# A helical minibinder against a bacterial DUF4180 domain

The starting design was a 71-residue helical minibinder that lay against a bacterial DUF4180 domain-containing protein through its second and third helices.

Target sequence: MEIKIIENNSIKTAILTSNECLITNLNEALDLISNAYYQGAEKLIIKKENLIPGFFDLKTGFAGDVLQKCSNYRMKLAIIGDFSKYKSNALKAFIVECNRGNQIYFVDSEQSAKEKLR

Starting binder: SSEEKLAEARALLDEMRAVADSSDPDADERIEALWQRVMSILSSAEDIDDEELARLIVRAVRIVSEYRARQ

Here is the predicted structure of the unmutated complex.
Amino acid sequence: MEIKIIENNSIKTAILTSNECLITNLNEALDLISNAYYQGAEKLIIKKENLIPGFFDLKTGFAGDVLQKCSNYRMKLAIIGDFSKYKSNALKAFIVECNRGNQIYFVDSEQSAKEKLR
Amino acid sequence: SSEEKLAEARALLDEMRAVADSSDPDADERIEALWQRVMSILSSAEDIDDEELARLIVRAVRIVSEYRARQ
Repeated sequence: MEIKIIENNSIKTAILTSNECLITNLNEALDLISNAYYQGAEKLIIKKENLIPGFFDLKTGFAGDVLQKCSNYRMKLAIIGDFSKYKSNALKAFIVECNRGNQIYFVDSEQSAKEKLR
Repeated sequence: SSEEKLAEARALLDEMRAVADSSDPDADERIEALWQRVMSILSSAEDIDDEELARLIVRAVRIVSEYRARQ
């Protein structure tokens, strides 16, 4: 699992560089979060395609569980992708509420991810 | 019924917030157990209103996030 560490104002951000679907269960998510944490990152940037589709089906509980693990590591998360074509009202509401908060952001570019996490 | 499951989920989140705001030395363990129960209920409930499902998950995450920020 390849991550790139960037640093700004002494705060480290881990960026998952693969385009593959590498996060298919909670253990794989925890492996990524803990790896980033032990490299000193407080922020994590991943891509929509890195996540199994079930993440975006809220009734699976997977999104909630991943965010709980991020919270336990005090790790903020940004997910880069095109979210405009989802038809689930639950997912749309979830994205709006998350983007109003400060724990997770759904954004359309790496630059936007870096700006939201700043 | 889904109404009973939602009421149970809300009650568990109320308890989770109370534990998070307390001085309970077992708070970590109790919050984790309550988390698992909430997620189980939300995944098993039929006909949950979409916006309610989203709000309950966000509420659960916020409780944990705020708890960890105080540690």

All structures and binding effects described here were computed, and none was measured.

From binder helix 2, Glu32 hydrogen-bonded to target Gln68, while Trp35 rested on target Gly64 and Gln68 and hydrogen-bonded to Asp65. In the following loop, the Ala45 backbone bonded to target Lys59. Helix 3 began with Asp50 against target Asn89 and Ala90, then laid Leu53, Ala54, Ile57, Val58 and Val61 across a largely apolar patch including target Leu58, Leu67, Ala93 and Phe94. Further along, Val64 met target Gln68 and Ser71, and Arg68 bonded to target Asn72 and, through the backbone, Arg74.

Each variant was compared with the parent sequence, the best design at that point. All mutations were in the binder.

## The ends of helix 3 and the approach to target Lys59

For p.Asp50Asn with p.Arg68Leu, predicted binding went sharply downward, and the variant found no reliable placement on the target. Asn50 removed a charge beside target Asn89 and Ala90, and Leu68 could not reproduce the arginine's side-chain bond to target Asn72. Both ends of the helix changed together, so neither can be blamed alone.

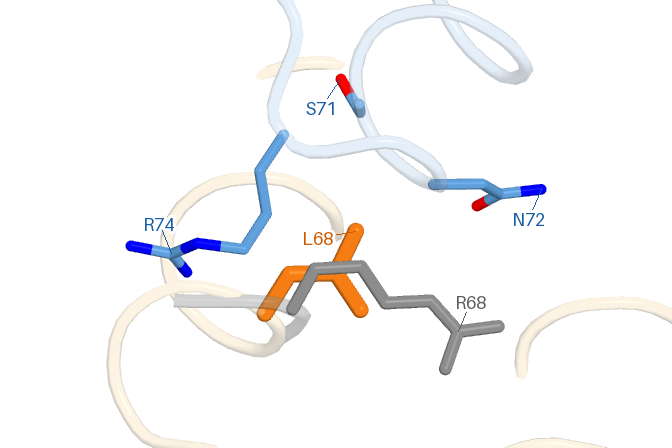
The p.Arg68Leu site near target Ser71, Asn72 and Arg74, with the old side chain gray, the new one orange and target residues blue. Dashes in these pictures mark polar contacts in a single prediction; the discussion ignores those that don't recur across predictions.

With p.Leu42Phe and p.Ser43Ala, the predicted affinity fell steeply. Both original residues had only grazed target Lys59, and neither replacement kept a stable contact. Binder Ala54 gained target Ala90 while Asp50 lost target Asn89. These small changes hardly account for so large a drop.

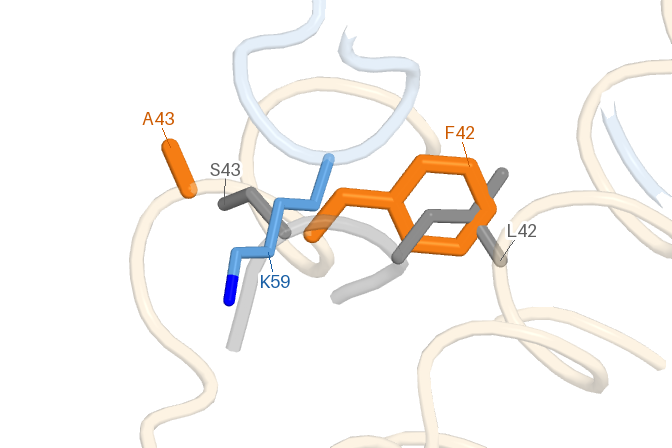
The p.Leu42Phe and p.Ser43Ala sites beside target Lys59.

The modelled outcome of p.Ser43Thr, p.Glu46Asp, p.Ser65Tyr and p.Arg68Ala was a large loss. Thr43 settled against target Lys59, while the shorter Asp46 lost touch with it. Tyr65 reached target Leu67 and the stretch from Cys98 to Ile104, making backbone hydrogen bonds there, but Ala68 gave up the bonds to target Asn72 and Arg74. The binder shifted, breaking its Glu32 and Ala45 hydrogen bonds, so the tyrosine's new contacts may have come at the expense of the overall fit.

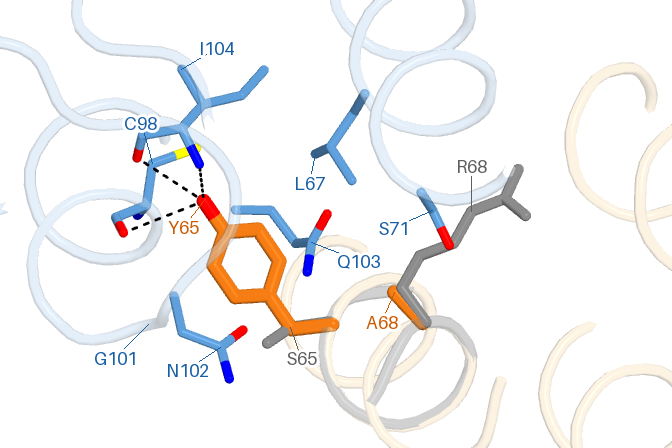
The p.Ser65Tyr and p.Arg68Ala sites near target Leu67, Ser71, Cys98 and Gln103, with the old binder laid onto the new pose.

## The middle of helix 3

The predicted interaction suffered with p.Val61Leu and p.Gln71Tyr. Val61 had touched target Leu67, and leucine extended that to Gln68 and Phe94. At the binder's tail, Tyr71 turned a glancing contact with target Arg74 into a backbone hydrogen bond. Contacts were only gained, so they leave the decline unexplained.

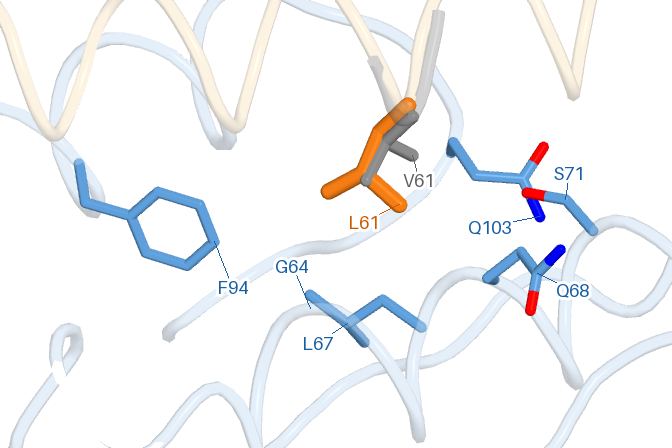
The p.Val61Leu site among target Leu67, Gln68 and Phe94.

For p.Val61Phe with p.Val64Leu, computed binding headed steeply downward. Phe61 kept target Leu67 and reached Gln103 and Ile104, while Leu64 stayed on target Gln68 and Ser71. Across the interface, binder Trp35 switched its hydrogen bond from target Asp65 to Gln68. Along with the preceding variant, this suggested that the centre had little room for extra bulk.

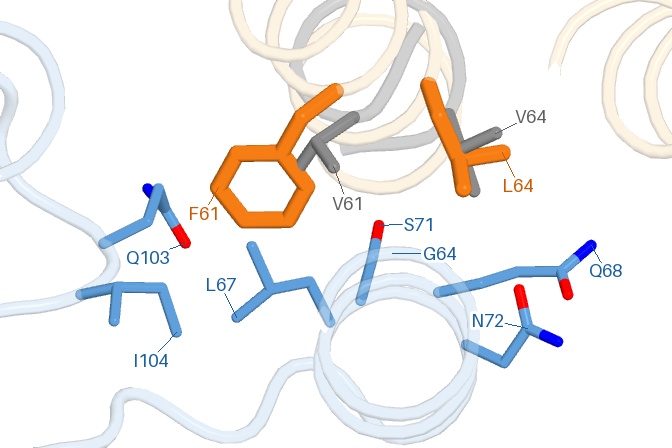
The p.Val61Phe and p.Val64Leu sites near target Leu67, Gln68, Ser71 and Gln103.

## The loop and the start of helix 3

With p.Glu46Ser and p.Glu51Asp, the expected affinity fell. Ser46 remained marginal at target Lys59, and position 51 exchanged a brush with target Ala93 for a hydrogen bond to Asn89. The binder moved, forming salt bridges from Asp28 and Glu32 to target Arg74 and Lys69 but losing the bond from Trp35 to target Asp65. The new ion pairs apparently did not repay the displacement.

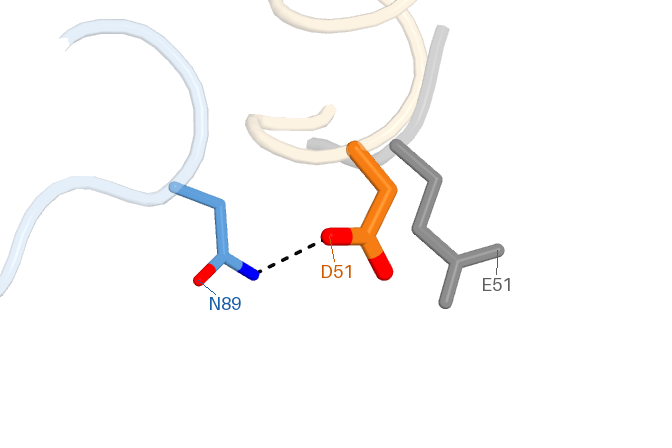
The p.Glu51Asp site beside target Asn89, with the old binder laid onto the new pose.

Combining p.Asp50Arg, p.Glu51Leu, p.Val61Lys and p.Val64Tyr brought a heavy predicted loss, with no dependable bound arrangement. Two acids near target Asn89, Ala90 and Ala93 were gone, and a bulky ring replaced the valine facing target Gln68. A lysine against apolar target Leu67 was a plausible liability, though it was not tested alone.

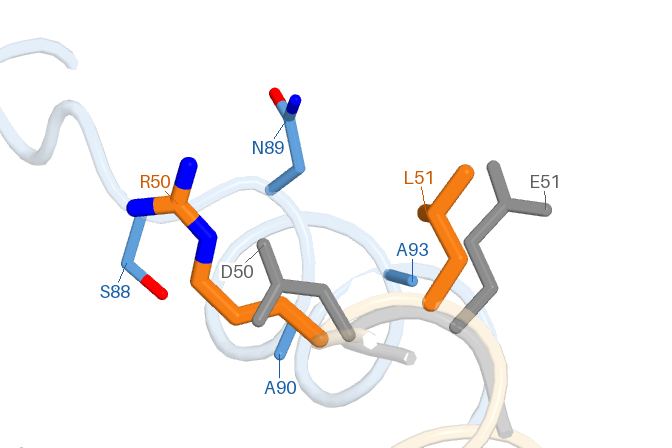
The p.Asp50Arg and p.Glu51Leu sites near target Asn89, Ala90 and Ala93.

## Helix 2 and the target surface from Lys59 to Arg74

The modelled interaction suffered badly with p.Met39Arg and p.Arg68Ala. Met39 had scarcely reached target Asp65, whereas arginine formed a salt bridge with it, lay on Gly61 and bonded to the Thr60 backbone. Ala68, however, abandoned target Asn72 and Arg74 for Gln103. The binder shifted and lost contacts with target Ala90 and Ala93, suggesting that one good charge pair could not make up for disturbing helix 3.

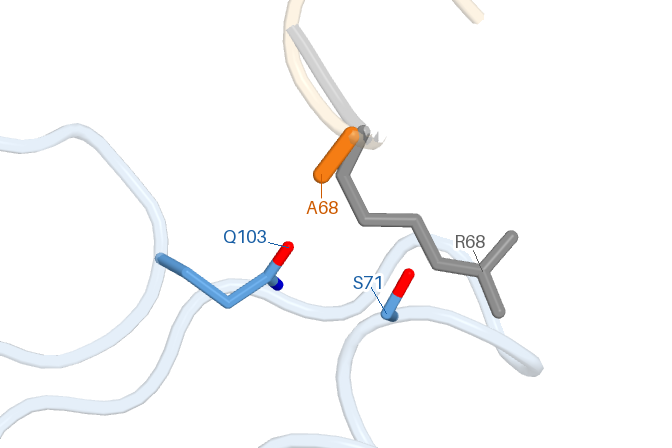
The p.Arg68Ala site near target Ser71 and Gln103, with the old binder laid onto the new pose.

For p.Ser43Thr with p.Glu52Leu, predicted binding moved upward, and this variant became the parent sequence. Threonine, with its extra methyl, rested on target Lys59 where serine had only grazed it, and binder Met39 now met target Gly61. Position 52 made no lasting target contact before or after. Threonine offered the visible explanation, but leucine may have helped by favoring the helix.

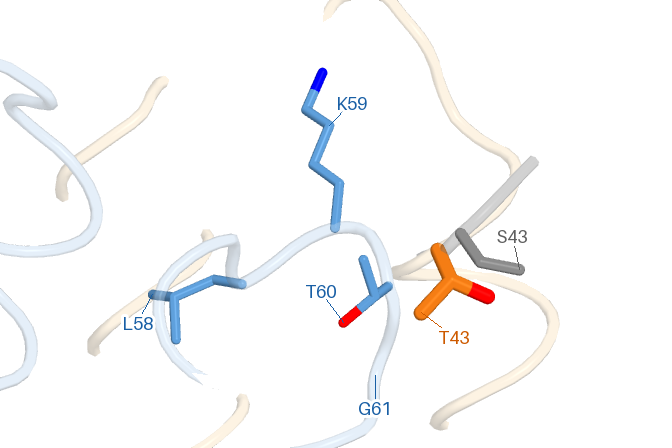
The p.Ser43Thr site beside target Leu58, Lys59, Thr60 and Gly61.

With p.Val64Thr and p.Arg68Ala, the computed affinity stayed about where it was, and the parent was kept. Threonine, nearly valine's shape, remained on target Gln68 and added a hydrogen bond to Ser71. Ala68 lost target Ser71 and Asn72 but retained the backbone bond to Arg74, and binder Ser65 bonded to target Gln103. The new polar contacts may have offset the missing arginine.

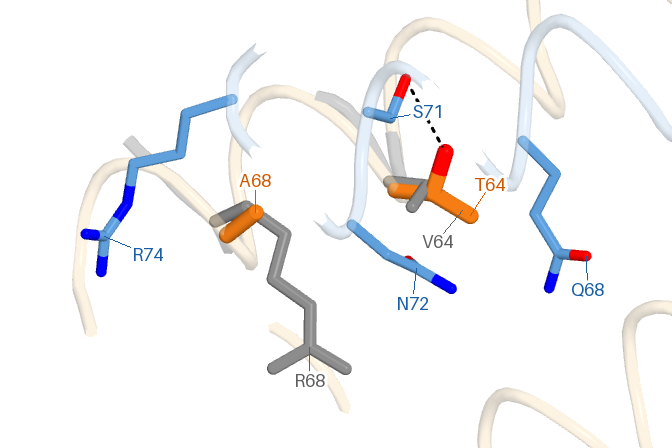
The p.Val64Thr and p.Arg68Ala sites near target Gln68, Ser71, Asn72 and Arg74.

## Around target Phe94

The predicted result of p.Trp35Phe, p.Ile57Arg, p.Val58Tyr and p.Gln71Met was a severe loss, leaving no credible binding position. Phenylalanine lacks the indole NH that had bonded to target Asp65. Arg57 and Tyr58 brought charge and bulk to positions that had covered target Phe94, while position 71 had been peripheral. Any of the first three could have done the damage.

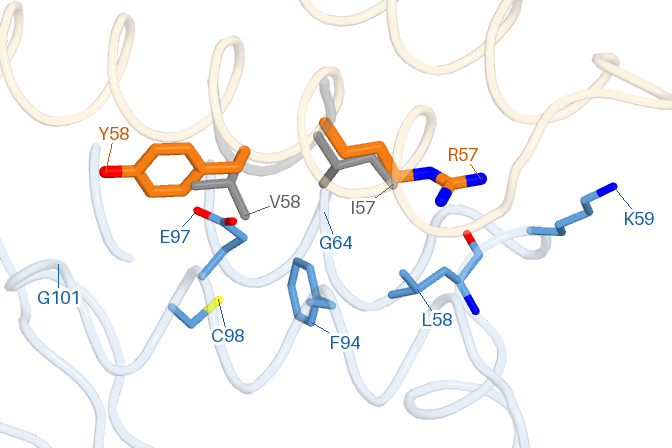
The p.Ile57Arg and p.Val58Tyr sites near target Leu58, Phe94 and Glu97, with the variant laid onto the earlier design's pose.

The expected interaction weakened greatly with p.Met39Gln, p.Thr43Val, p.Arg55Lys and p.Ile57Tyr. Gln39 added hydrogen bonds to target Asp65, but binder Trp35 lost its own. Val43 stayed on target Lys59, and Lys55 touched target Glu97 without the salt bridge that arginine made in the parent. Tyr57 kept target Phe94 and extended to Gly64, perhaps crowding the interface, as binder Val64 also parted from target Gln68.

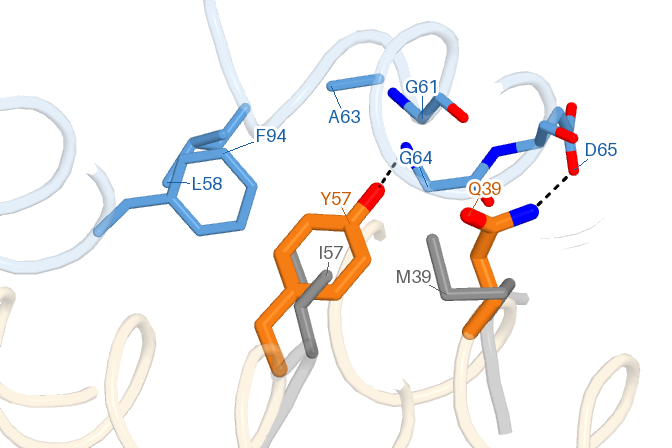
The p.Ile57Tyr and p.Met39Gln sites near target Gly61, Gly64, Asp65 and Phe94.

For p.Asp50Tyr with p.Val58Leu, predicted binding showed little movement either way, and the parent stood. Leu58 preserved valine's contacts with target Phe94 and Glu97. Tyr50 left target Asn89 and Ala90 for Lys59. Binder Ile48, Glu51 and Leu53 gained contacts while Thr43, Ala54 and Ile57 lost some, apparently an even trade.

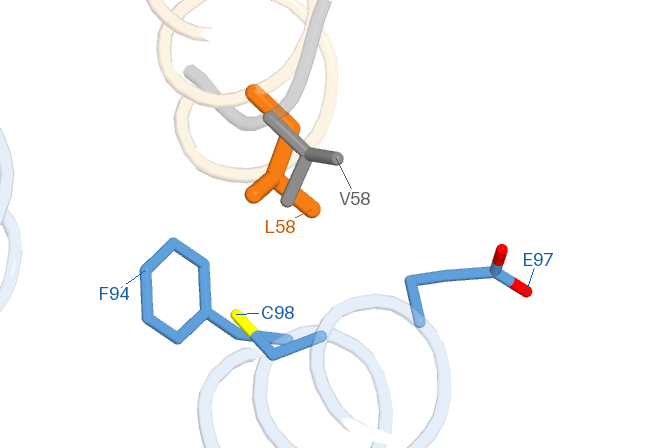
The p.Val58Leu site against target Phe94, Glu97 and Cys98.

## Positions 64 to 68 and their partners along the interface

With p.Glu46Asp and p.Arg68Leu, the modelled affinity dropped sharply, and no convincing complex formed. Glu46 had barely reached target Lys59, whereas Arg68 had engaged target Ser71, Asn72 and Arg74. Leu68 had now twice accompanied a loss of placement and may suit this polar site poorly, but Asp46 had also appeared in an earlier steep decline.

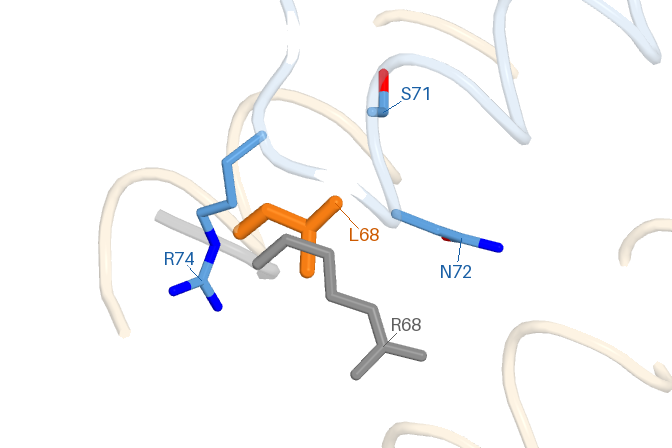
The p.Arg68Leu site beside target Ser71, Asn72 and Arg74.

The computed outcome of p.Met39Arg, p.Val64Thr, p.Ser65Tyr and p.Arg68Ala was an improvement, and this variant became the parent sequence. Arg39 kept target Gly61 and formed a salt bridge with Asp65. Thr64 hydrogen-bonded to target Gln68, Tyr65 spread over target Ser71, Arg74, Lys76 and Gln103, and Ala68 rested on target Asn72. The binder's Ala60 and Val61 backbones gained bonds to target Gln68 and Ser71, although Glu32 lost its bond and Thr43 left target Lys59.

Since Thr64 with Ala68 had been neutral on the same parent, the gain pointed to adding Arg39, Tyr65 or both. Each had earlier accompanied Ala68 in a shifted, much poorer complex, without Thr64 or Leu52, so their value seemed to depend on context.

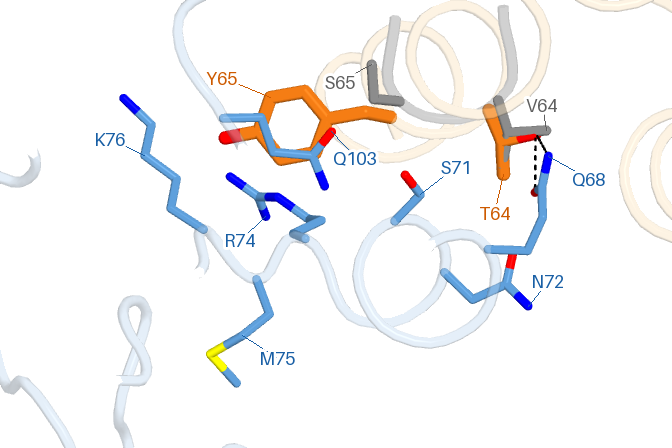
The p.Val64Thr and p.Ser65Tyr sites among target Gln68, Ser71, Arg74, Lys76 and Gln103.

The predicted interaction suffered with p.Asp50Glu, p.Leu53Glu, p.Ile57Val and p.Tyr65Phe. Glu50 held the same target neighbours and added a bond to the Ala90 backbone, and Phe65 kept the tyrosine's contacts. Glu53 formed a salt bridge with target Lys59, but both it and the shorter Val57 let go of target Leu58. Uncovering that leucine was the likeliest cost, and the parent was retained.

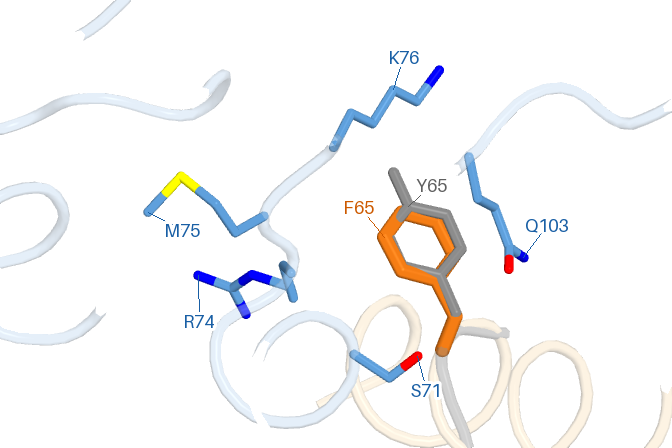
The p.Tyr65Phe site against target Ser71, Arg74, Lys76 and Gln103.

## The final complex

The best design carried p.Met39Arg, p.Ser43Thr, p.Glu52Leu, p.Val64Thr, p.Ser65Tyr and p.Arg68Ala. It was predicted to bind far better than the start, with a confidently modelled interface.

Final binder: SSEEKLAEARALLDEMRAVADSSDPDADERIEALWQRVRSILTSAEDIDDELLARLIVRAVRITYEYAARQ

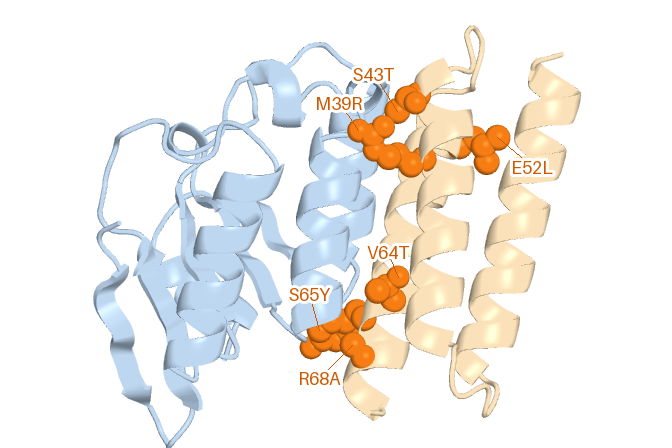
The whole final complex, with the target pale blue, the binder pale orange and side chains that differ from the start as orange spheres.

## What this target wants

No mutation was tested alone, so these preferences are inferences. The predictions favored a compact apolar stripe of binder Leu53, Ala54, Ile57, Val58 and Val61 over target Leu58, Leu67, Ala93 and Phe94. Leucine was tolerated at 58, but variants with charge at 53, 57 or 61, or larger residues at 57 or 61, all fared worse.

Around that stripe, they favored Trp35 and Arg39 bonding to target Asp65, Arg55 pairing with target Glu97, and the Ala45 backbone holding target Lys59. Further along helix 3, the preferred combination was a small polar Thr64 at target Gln68 and Ser71, an aromatic Tyr65 toward target Lys76 and Gln103, and a small Ala68 at target Asn72. Arginine also served at 68, whereas leucine there, bulky residues at 64 and a shortened Glu46 appeared only in poorer variants. Above all, the predictions favored adding contacts without displacing the binder, since every variant that shifted it ranked lower, whatever bonds it gained.